# Maturing an antibody against a putative quinol monooxygenase, one mutation at a time

The target is a putative quinol monooxygenase from Phenylobacterium sp.; the sequence used may be one domain of it.

Target sequence: MAVIGLAVLLPSAEGRDAVMKALRDAVPKFHAEAGCELYALHESGDEIVIIEKFTDTASLDLHASGEALKAMRRAMKGLVEVKRSEVLNPLPIGGDAGVL

The binder is an antibody Fv, a heavy-chain and a light-chain variable domain, numbered sequentially along each chain.

Starting binder: VH: DVQLQESGPSLVKPSQTLSLTCSVTGDIDIYDAWSWIRKFPGNRLEYMGYVAKKTEPLYNPSLKSRISITRDTSKNQYYLDLNSVTTEDTATYYCANLHLEYWGQGTLVTVSA VL: DIVLTQSPATLSVTPGNSVSLSCRASQSVKKHLHWYQQKSHESPRLLIKFASELESGIPSRFSGSGSGTDFTLSINSVETEDFGMYFCQQPNKFPFTFGGGTKLEIK

A model of the two together, with the target as the first chain:
Amino acid sequence: MAVIGLAVLLPSAEGRDAVMKALRDAVPKFHAEAGCELYALHESGDEIVIIEKFTDTASLDLHASGEALKAMRRAMKGLVEVKRSEVLNPLPIGGDAGVL
Amino acid sequence: DVQLQESGPSLVKPSQTLSLTCSVTGDIDIYDAWSWIRKFPGNRLEYMGYVAKKTEPLYNPSLKSRISITRDTSKNQYYLDLNSVTTEDTATYYCANLHLEYWGQGTLVTVSA
Amino acid sequence: DIVLTQSPATLSVTPGNSVSLSCRASQSVKKHLHWYQQKSHESPRLLIKFASELESGIPSRFSGSGSGTDFTLSINSVETEDFGMYFCQQPNKFPFTFGGGTKLEIK
Repeated sequence: MAVIGLAVLLPSAEGRDAVMKALRDAVPKFHAEAGCELYALHESGDEIVIIEKFTDTASLDLHASGEALKAMRRAMKGLVEVKRSEVLNPLPIGGDAGVL
Repeated sequence: DVQLQESGPSLVKPSQTLSLTCSVTGDIDIYDAWSWIRKFPGNRLEYMGYVAKKTEPLYNPSLKSRISITRDTSKNQYYLDLNSVTTEDTATYYCANLHLEYWGQGTLVTVSA
Repeated sequence: DIVLTQSPATLSVTPGNSVSLSCRASQSVKKHLHWYQQKSHESPRLLIKFASELESGIPSRFSGSGSGTDFTLSINSVETEDFGMYFCQQPNKFPFTFGGGTKLEIK
């Protein structure tokens, strides 16, 4: 069963360009990882909102312990606050349009 | 980099529980998910399962709930329990990180009366 | 489960010659296939990740190619330390699986 993730990041004003660079460097690597079906960046005010989809729990765990994510976190250290980081439970309504 | 070492009994009787420990040193804040793999006589490798930081352990269905993988993070130790063993469970057992980049030296476990 | 079929089961070679080892997946694993070497009394050693990416510290005589279901590990000019078992492994779908192995031995 697919796994849906939500992350909300708040960069510092001074760190925003470095955080965006770290994301631009890492996200294509995430897309190449086994079982990554979606890793999509969004802005909401000053926050960066990430919606993620993985084919299964093993794919999420491979991502969560992977070198690309570790490298990104190292590049962002001290420059960003993680406001939320959660695995979501789907509540599918309305067929294909109600699922990610 | 991490270093892994398997430990436990080398001989287990049929119907008993095989219990092994993986001790991990090195960059344990960076590497945080751990696998068990076994190699049977005849060179067949089987991925048994893993334990991760944020999710429940995940097991190969072939082991049919005989398997349990647990952790003690205060000791940096990870445990394999395999219940109701038979001679077909004779194998060399390895622990490794989830991405299978770093492996322990392996420990041979013989299941024999 | 994704079945990985390796061929040949045994490959005899004179040092200095080149060889290719095959791994075929029962369904597409895209580029998500890794190659391991295991010598007698040693743990498996990662050689190639993602079908073609040479792991740091692995000699350049090793290379990998393929995608989808058909993959090849090539060893250019085999050296005496290369003899042993070679396994392919897929991390694309749980349970993760290994091929049955190819034994590389001296001719």

Structures and binding effects alike are computed: models generate the interfaces, and the effects are predicted from them, not measured. Whether any of these antibodies really binds is unknown.

The site is mostly helical. Target residues A58, D61, L62 and S65 form its center, with K70 and R73 further along and A32, E33 and A34 at another edge. It therefore mixes small greasy patches with charges of both signs.

In the starting model, heavy-chain Y50 packs against target A58 and D61 and hydrogen-bonds to D61. Heavy-chain L98 rests on D61 and L62, while H99 reaches the backbone of L62. Light-chain F94 and F96 cover A58, and light-chain H32 sits by A32 and A34. Each mutant below is compared with the incumbent, the best design so far.

## 1. Heavy chain, L to F at position 98

This mutation sits in CDR-H3. Binding-wise, the L98F mutant is predicted to be badly impaired, so the starting design remains the incumbent. The original L98 packs on target D61 and L62; with F98, the model finds no placement it can trust. A likely reason is size: the bulkier ring may not fit where leucine does.

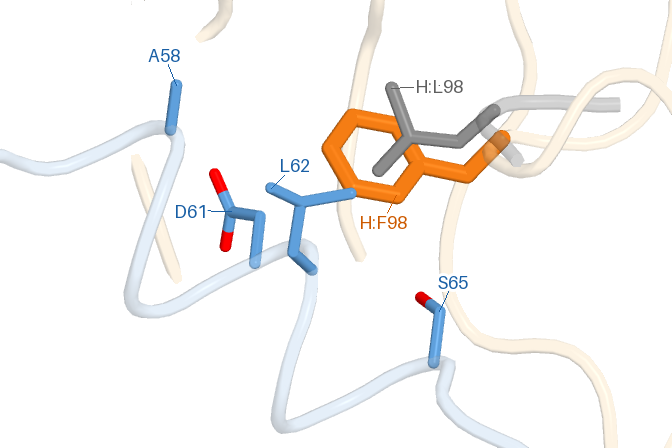
Heavy-chain L98F near target residues A58, D61, L62 and S65, with the old side chain in gray, the new one in orange and the target's residues in blue. In every panel, a dashed line is a polar contact in that particular model; the discussion ignores those that don't recur across predictions.

## 2. Heavy chain, Y to R at position 50

Here the change falls in CDR-H2. The Y50R mutant's predicted affinity for the target decreases sharply, and the incumbent stays. Y50 packs on target A58 and D61 and hydrogen-bonds to D61, whereas R50 yields no reliable pose. Arginine's positive charge might seem suited to the acidic D61, but it brings no aromatic ring, and that loss may matter more.

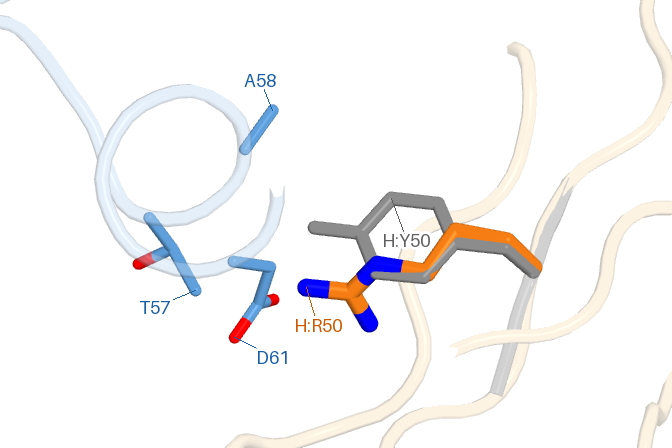
Heavy-chain Y50R, laid onto the earlier design's pose, near target residues T57, A58 and D61.

## 3. Heavy chain, Y to F at position 50

The same CDR-H2 position now keeps its ring and loses only its hydroxyl. If Y50F is engineered into this binder, the target is predicted to find it a much looser partner; the incumbent is unchanged. The hydrogen bond from Y50 to target D61 cannot be made by phenylalanine, and the modelled interface is no longer dependable. The hydroxyl probably matters as well as the ring.

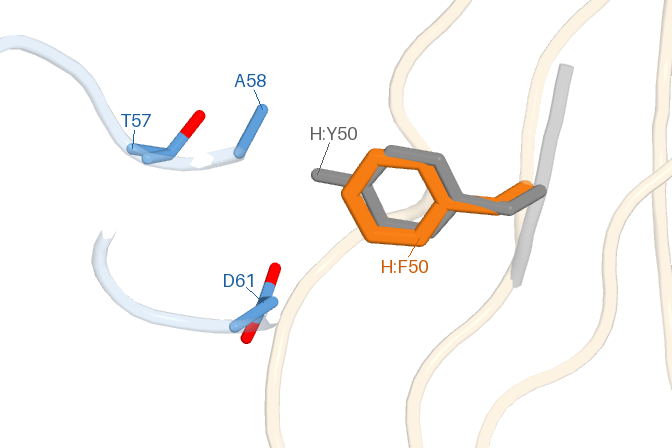
Heavy-chain Y50F near target residues T57, A58 and D61.

## 4. Heavy chain, L to P at position 98, with light chain, F to L at position 94

This double mutant pairs CDR-H3 with CDR-L3. If it is tested, the prediction is that it comes out far behind the incumbent, which stays. L98 packs on target D61 and L62, and F94 on A58; neither replacement has a trustworthy placement. Proline offers less greasy surface than leucine, and leucine lacks phenylalanine's ring, but the two effects cannot be separated.

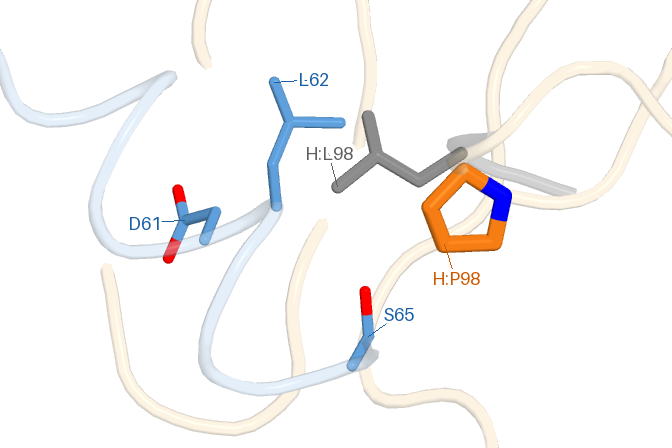
Heavy-chain L98P, laid onto the earlier design's pose, near target residues D61, L62 and S65.

## 5. Heavy chain, L to R at position 98, with light chain, F to T at position 94

The same two positions change again. Introduced into the incumbent, the pair is predicted to produce a large loss in binding to the target, so nothing is carried forward. The greasy contacts of L98 with target D61 and L62, and of F94 with A58, give way to an interface without a confident pose. Both new side chains are more polar, which probably suits A58 and L62 poorly, though the share of each mutation remains unknown.

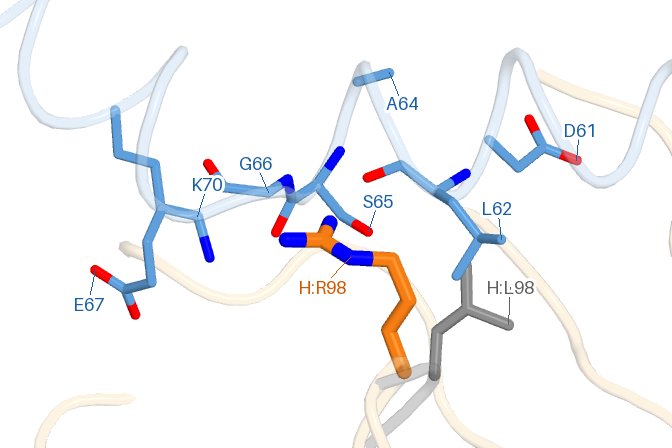
Heavy-chain L98R, laid onto the earlier design's pose, near target residues D61, L62, A64, S65, G66, E67 and K70.

## 6. Heavy chain, H to G at position 99

This CDR-H3 mutation removes a whole side chain. Binding-wise, the H99G mutant is predicted to be severely impaired, and the incumbent holds. The H99 side chain hydrogen-bonds to the backbone of target L62 and packs on L62 and S65. Glycine has no side chain to do either, which plausibly explains why the modelled pose becomes unreliable.

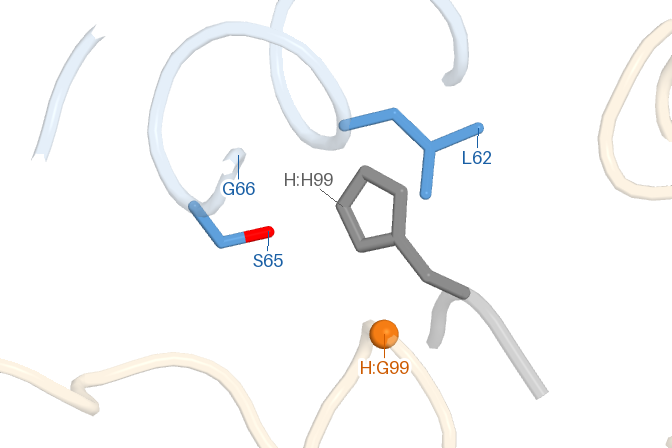
Heavy-chain H99G near target residues L62, S65 and G66.

## 7. Light chain, H to F at position 32 and P to F at position 91

Two mutations arrive together, in CDR-L1 and CDR-L3. The double mutant's predicted affinity for the target increases, and it becomes the new incumbent. H32 hydrogen-bonds to the backbone of target A32 and packs on A34; F32 gives up that bond but packs on A32, E33 and A34. P91 makes only slight contact with A34 and L62, while F91 packs firmly on A34. The added aromatic surface is a reasonable explanation, but this mutant cannot say which mutation matters more.

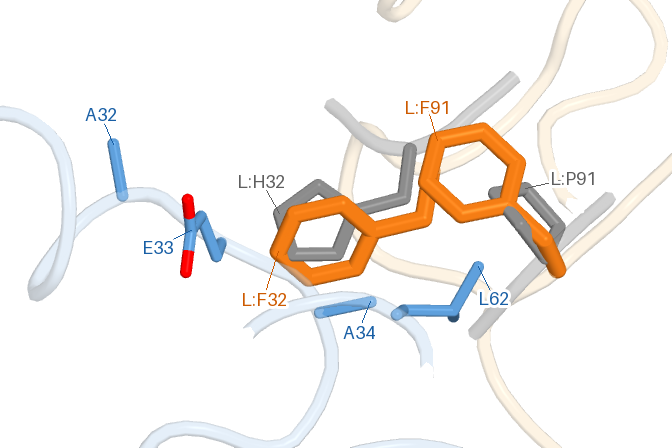
Light-chain H32F and P91F near target residues A32, E33, A34 and L62.

## 8. Light chain, F to S at position 32

The new CDR-L1 phenylalanine is now replaced, with F91 left in place. If F32S is engineered into this binder, the target is predicted to find it a looser partner, so the incumbent keeps F32. The packing on target A32, E33 and A34 shrinks to a faint touch on A34. Serine is small and polar, and probably cannot replace the ring's broad contact.

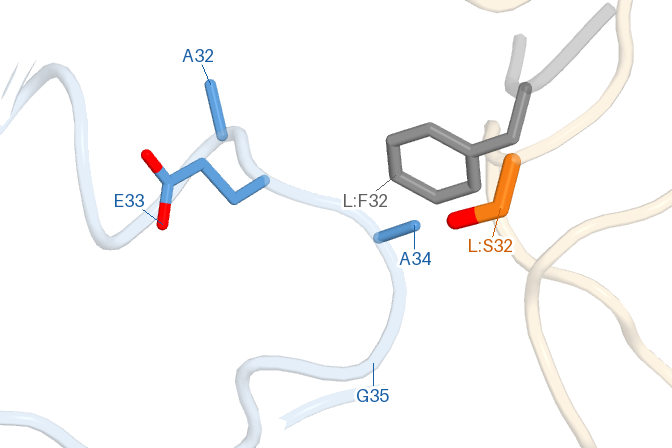
Light-chain F32S near target residues A32, E33, A34 and G35.

## 9. Light chain, F to L at position 32

Leucine keeps the greasy character here but not the ring. If F32L is tested, it is predicted to come out far behind the incumbent, which stays. L32 still packs on target A34 but loses A32 and E33. Elsewhere, the heavy chain gains contacts with K70, S85 and T57, yet loses the I30 backbone hydrogen bond and the D32 salt bridge, both to K70; light-chain F96 also leaves A58. Greasiness alone seems insufficient, and an aromatic ring may be what this position needs.

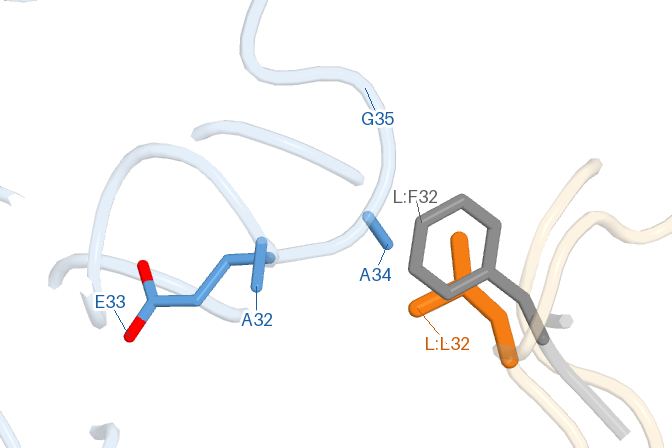
Light-chain F32L near target residues A32, E33, A34 and G35.

## 10. Light chain, K to W at position 31

The neighboring CDR-L1 residue changes next. Introduced into the incumbent, K31W is predicted to produce no real net change in binding to the target, and it is not carried forward. K31 only grazes target A32, whereas W31 packs on it. The extra contact does not translate into a predicted gain, and the contacts do not explain why.

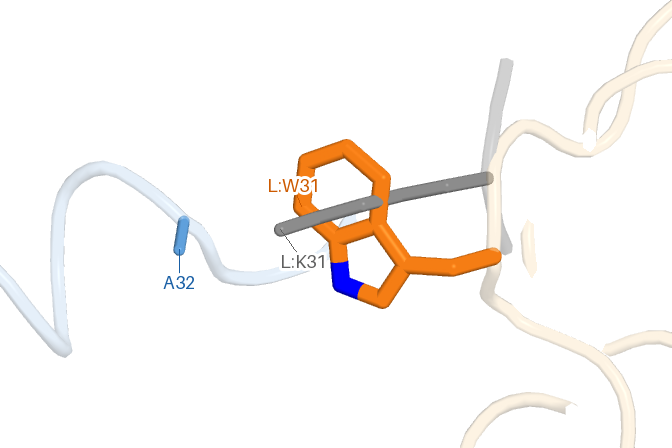
Light-chain K31W near target residue A32.

## 11. Heavy chain, T to E at position 55 and H to G at position 99

This pair joins CDR-H2 and CDR-H3. Binding-wise, the double mutant is predicted to be severely impaired, leaving the incumbent as it was. T55 hydrogen-bonds to target D61 and packs on it; E55 instead places a second negative charge nearby, which is likely to repel. G99 keeps only a slight touch on L62. H99G alone already fared badly in the starting design, so the cost of T55E cannot be isolated.

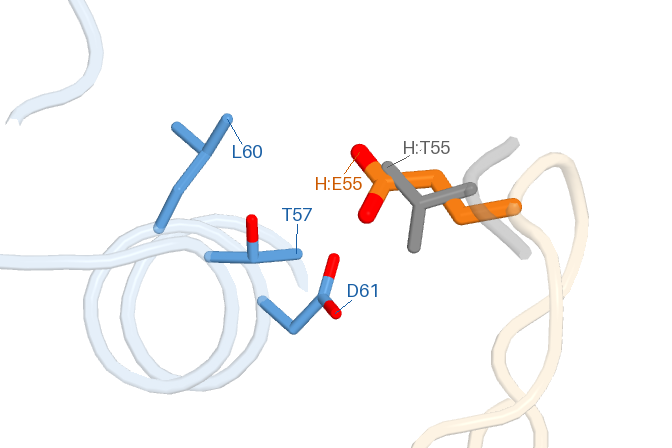
Heavy-chain T55E near target residues T57, L60 and D61.

## 12. Heavy chain, I to P at position 30

This mutation lies in CDR-H1. The I30P mutant's predicted affinity for the target increases greatly, making it the new incumbent. I30 packs on target K70 and makes a backbone hydrogen bond to it, yet P30 has no steady contact with the target at all. Its neighbors gain instead: heavy-chain D29 packs on K70, Y31 packs on R73, and H99 hydrogen-bonds to S65, while T55 loses its packing on D61. Proline is rigid, so it may hold the loop in a more favorable shape, but that is an inference.

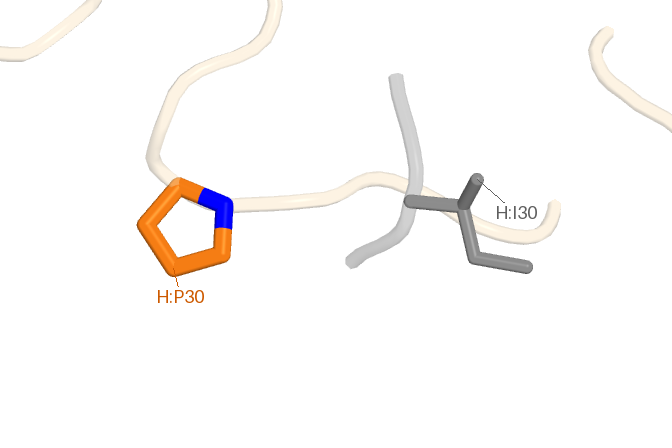
Heavy-chain I30P, with the old binder laid onto the new pose and no target residue close enough to be drawn.

## 13. Heavy chain, Y to K at position 50 and L to Q at position 58

Both mutations are in CDR-H2. If they are engineered into this binder together, the target is predicted to find it a far looser partner, and the incumbent stays. Y50 packs on target A58 and D61 and hydrogen-bonds to D61, and L58 packs on A58. Neither K50 nor Q58 has a reliable placement. As with R50, a positive charge facing D61 does not seem to make up for the missing ring; what L58Q adds to the loss is unclear.

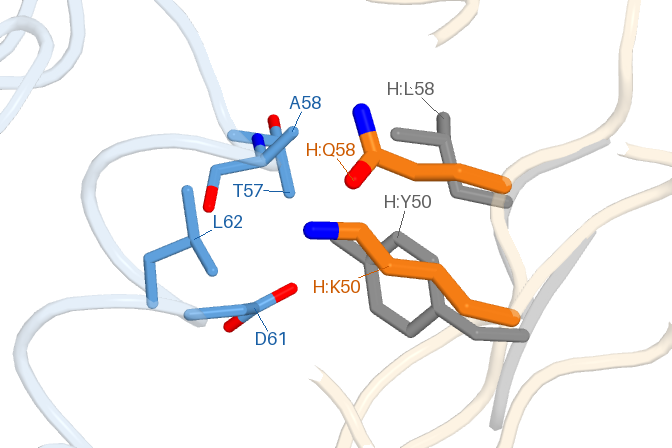
Heavy-chain Y50K and L58Q, laid onto the earlier design's pose, near target residues T57, A58, D61 and L62.

## 14. Light chain, F to Y at position 96

A hydroxyl is added to this CDR-L3 ring. If F96Y is tested, it is predicted to come out about level with the incumbent, which is kept. F96 packs on target A58 and L62, while Y96 touches both only lightly. The ring itself survives, which may be enough, though the weaker contact would have suggested some loss.

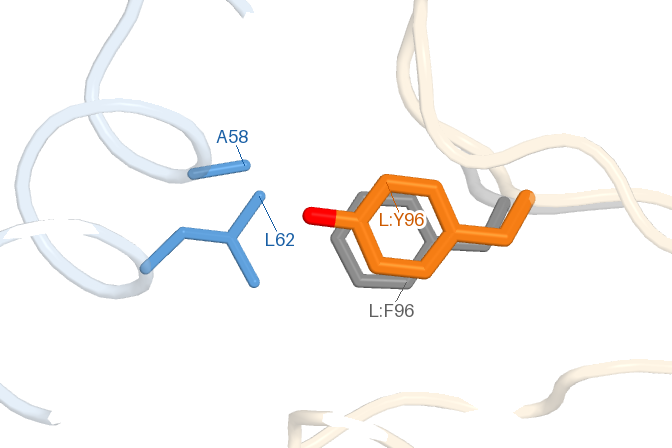
Light-chain F96Y near target residues A58 and L62.

## 15. Light chain, F to L at position 32

This mutation returns, now in an incumbent that carries heavy-chain P30. Introduced there, F32L is predicted to produce a loss in binding to the target, and F32 stays. L32 again packs on target A34 but not on A32 or E33. New heavy-chain contacts from A52 and T55 to D61, and from K54 to S85, do not make up for it. The missing aromatic surface remains the likeliest reason.

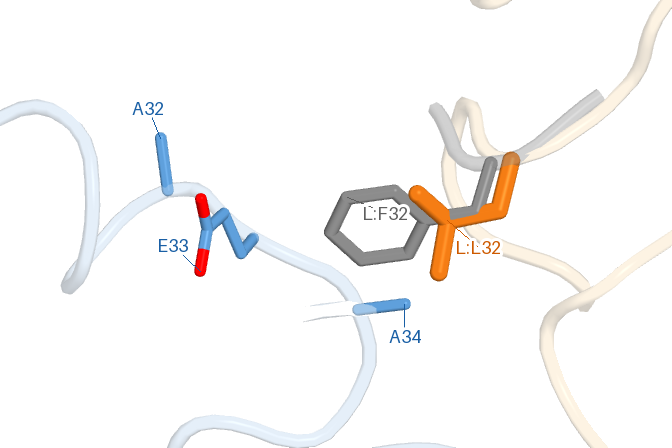
Light-chain F32L, in the binder carrying heavy-chain P30, near target residues A32, E33 and A34.

## 16. Heavy chain, Y to F at position 31

This CDR-H1 mutation removes a hydroxyl. Binding-wise, the Y31F mutant is predicted to be essentially unchanged, so the incumbent stays. Y31 packs on target A64 and R73; F31 keeps R73 but not A64, while T55 regains packing on D61. The ring probably does most of the work here, with the hydroxyl dispensable.

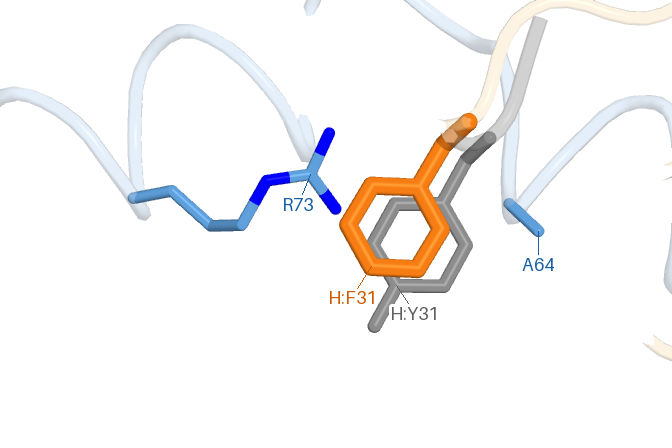
Heavy-chain Y31F near target residues A64 and R73.

## 17. Light chain, K to T at position 31

The side chain here becomes shorter and uncharged. The K31T mutant's predicted affinity for the target is roughly maintained, and the incumbent is not replaced. K31 barely reaches target A32, and T31 makes no steady contact, so there is probably little to lose.

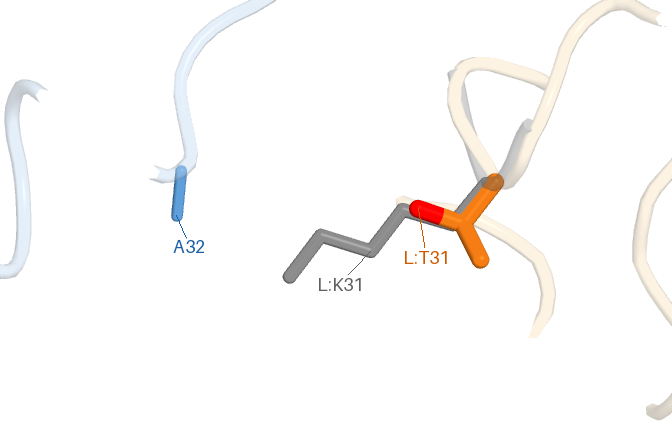
Light-chain K31T near target residue A32.

## The resulting binder

The overall best is the mutant carrying light-chain H32F and P91F with heavy-chain I30P. It is predicted to bind far better than the starting design, through a confidently modelled interface.

Final binder: VH: DVQLQESGPSLVKPSQTLSLTCSVTGDIDPYDAWSWIRKFPGNRLEYMGYVAKKTEPLYNPSLKSRISITRDTSKNQYYLDLNSVTTEDTATYYCANLHLEYWGQGTLVTVSA VL: DIVLTQSPATLSVTPGNSVSLSCRASQSVKKFLHWYQQKSHESPRLLIKFASELESGIPSRFSGSGSGTDFTLSINSVETEDFGMYFCQQFNKFPFTFGGGTKLEIK

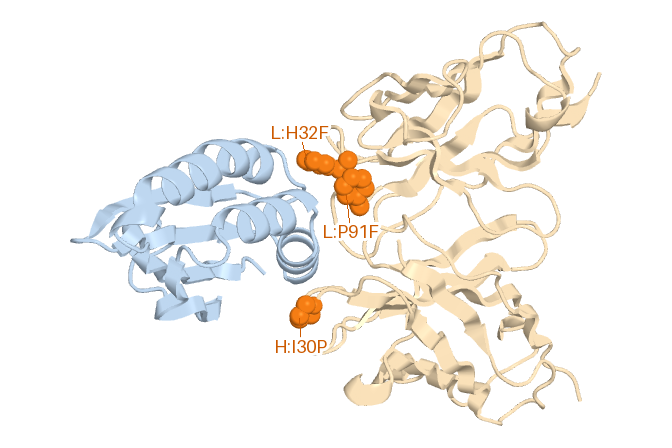
The whole final complex, with the target in pale blue, the binder in pale orange and the side chains that differ from the start as orange spheres.

## What this target wants from a binder

The predictions favor a heavy-chain center built on Y50, L98 and H99. Position 50 appears to need both a ring and a hydroxyl beside target A58 and D61: F, R and K all fare badly, though K was tried only alongside L58Q. Position 98 favors leucine against D61 and L62; F fails alone, and P and R fail in pairs. Position 99 favors histidine, whose side chain reaches L62 and S65, over glycine.

On the light chain, position 32 favors phenylalanine across target A32, E33 and A34, since both S and L lose ground. F91 probably helps on A34, but it was never tested apart from H32F. Position 96 accepts either F or Y, and position 31 tolerates K, W or T. F94 covers A58, but its own importance is unproven.

In CDR-H1, proline at position 30 is strongly favored over isoleucine despite touching nothing itself, and position 31 accepts Y or F near R73. The predictions advise against trading the central aromatic and greasy side chains for charged ones. A negative charge beside D61 also looks unwise, though T55E was tried only together with H99G.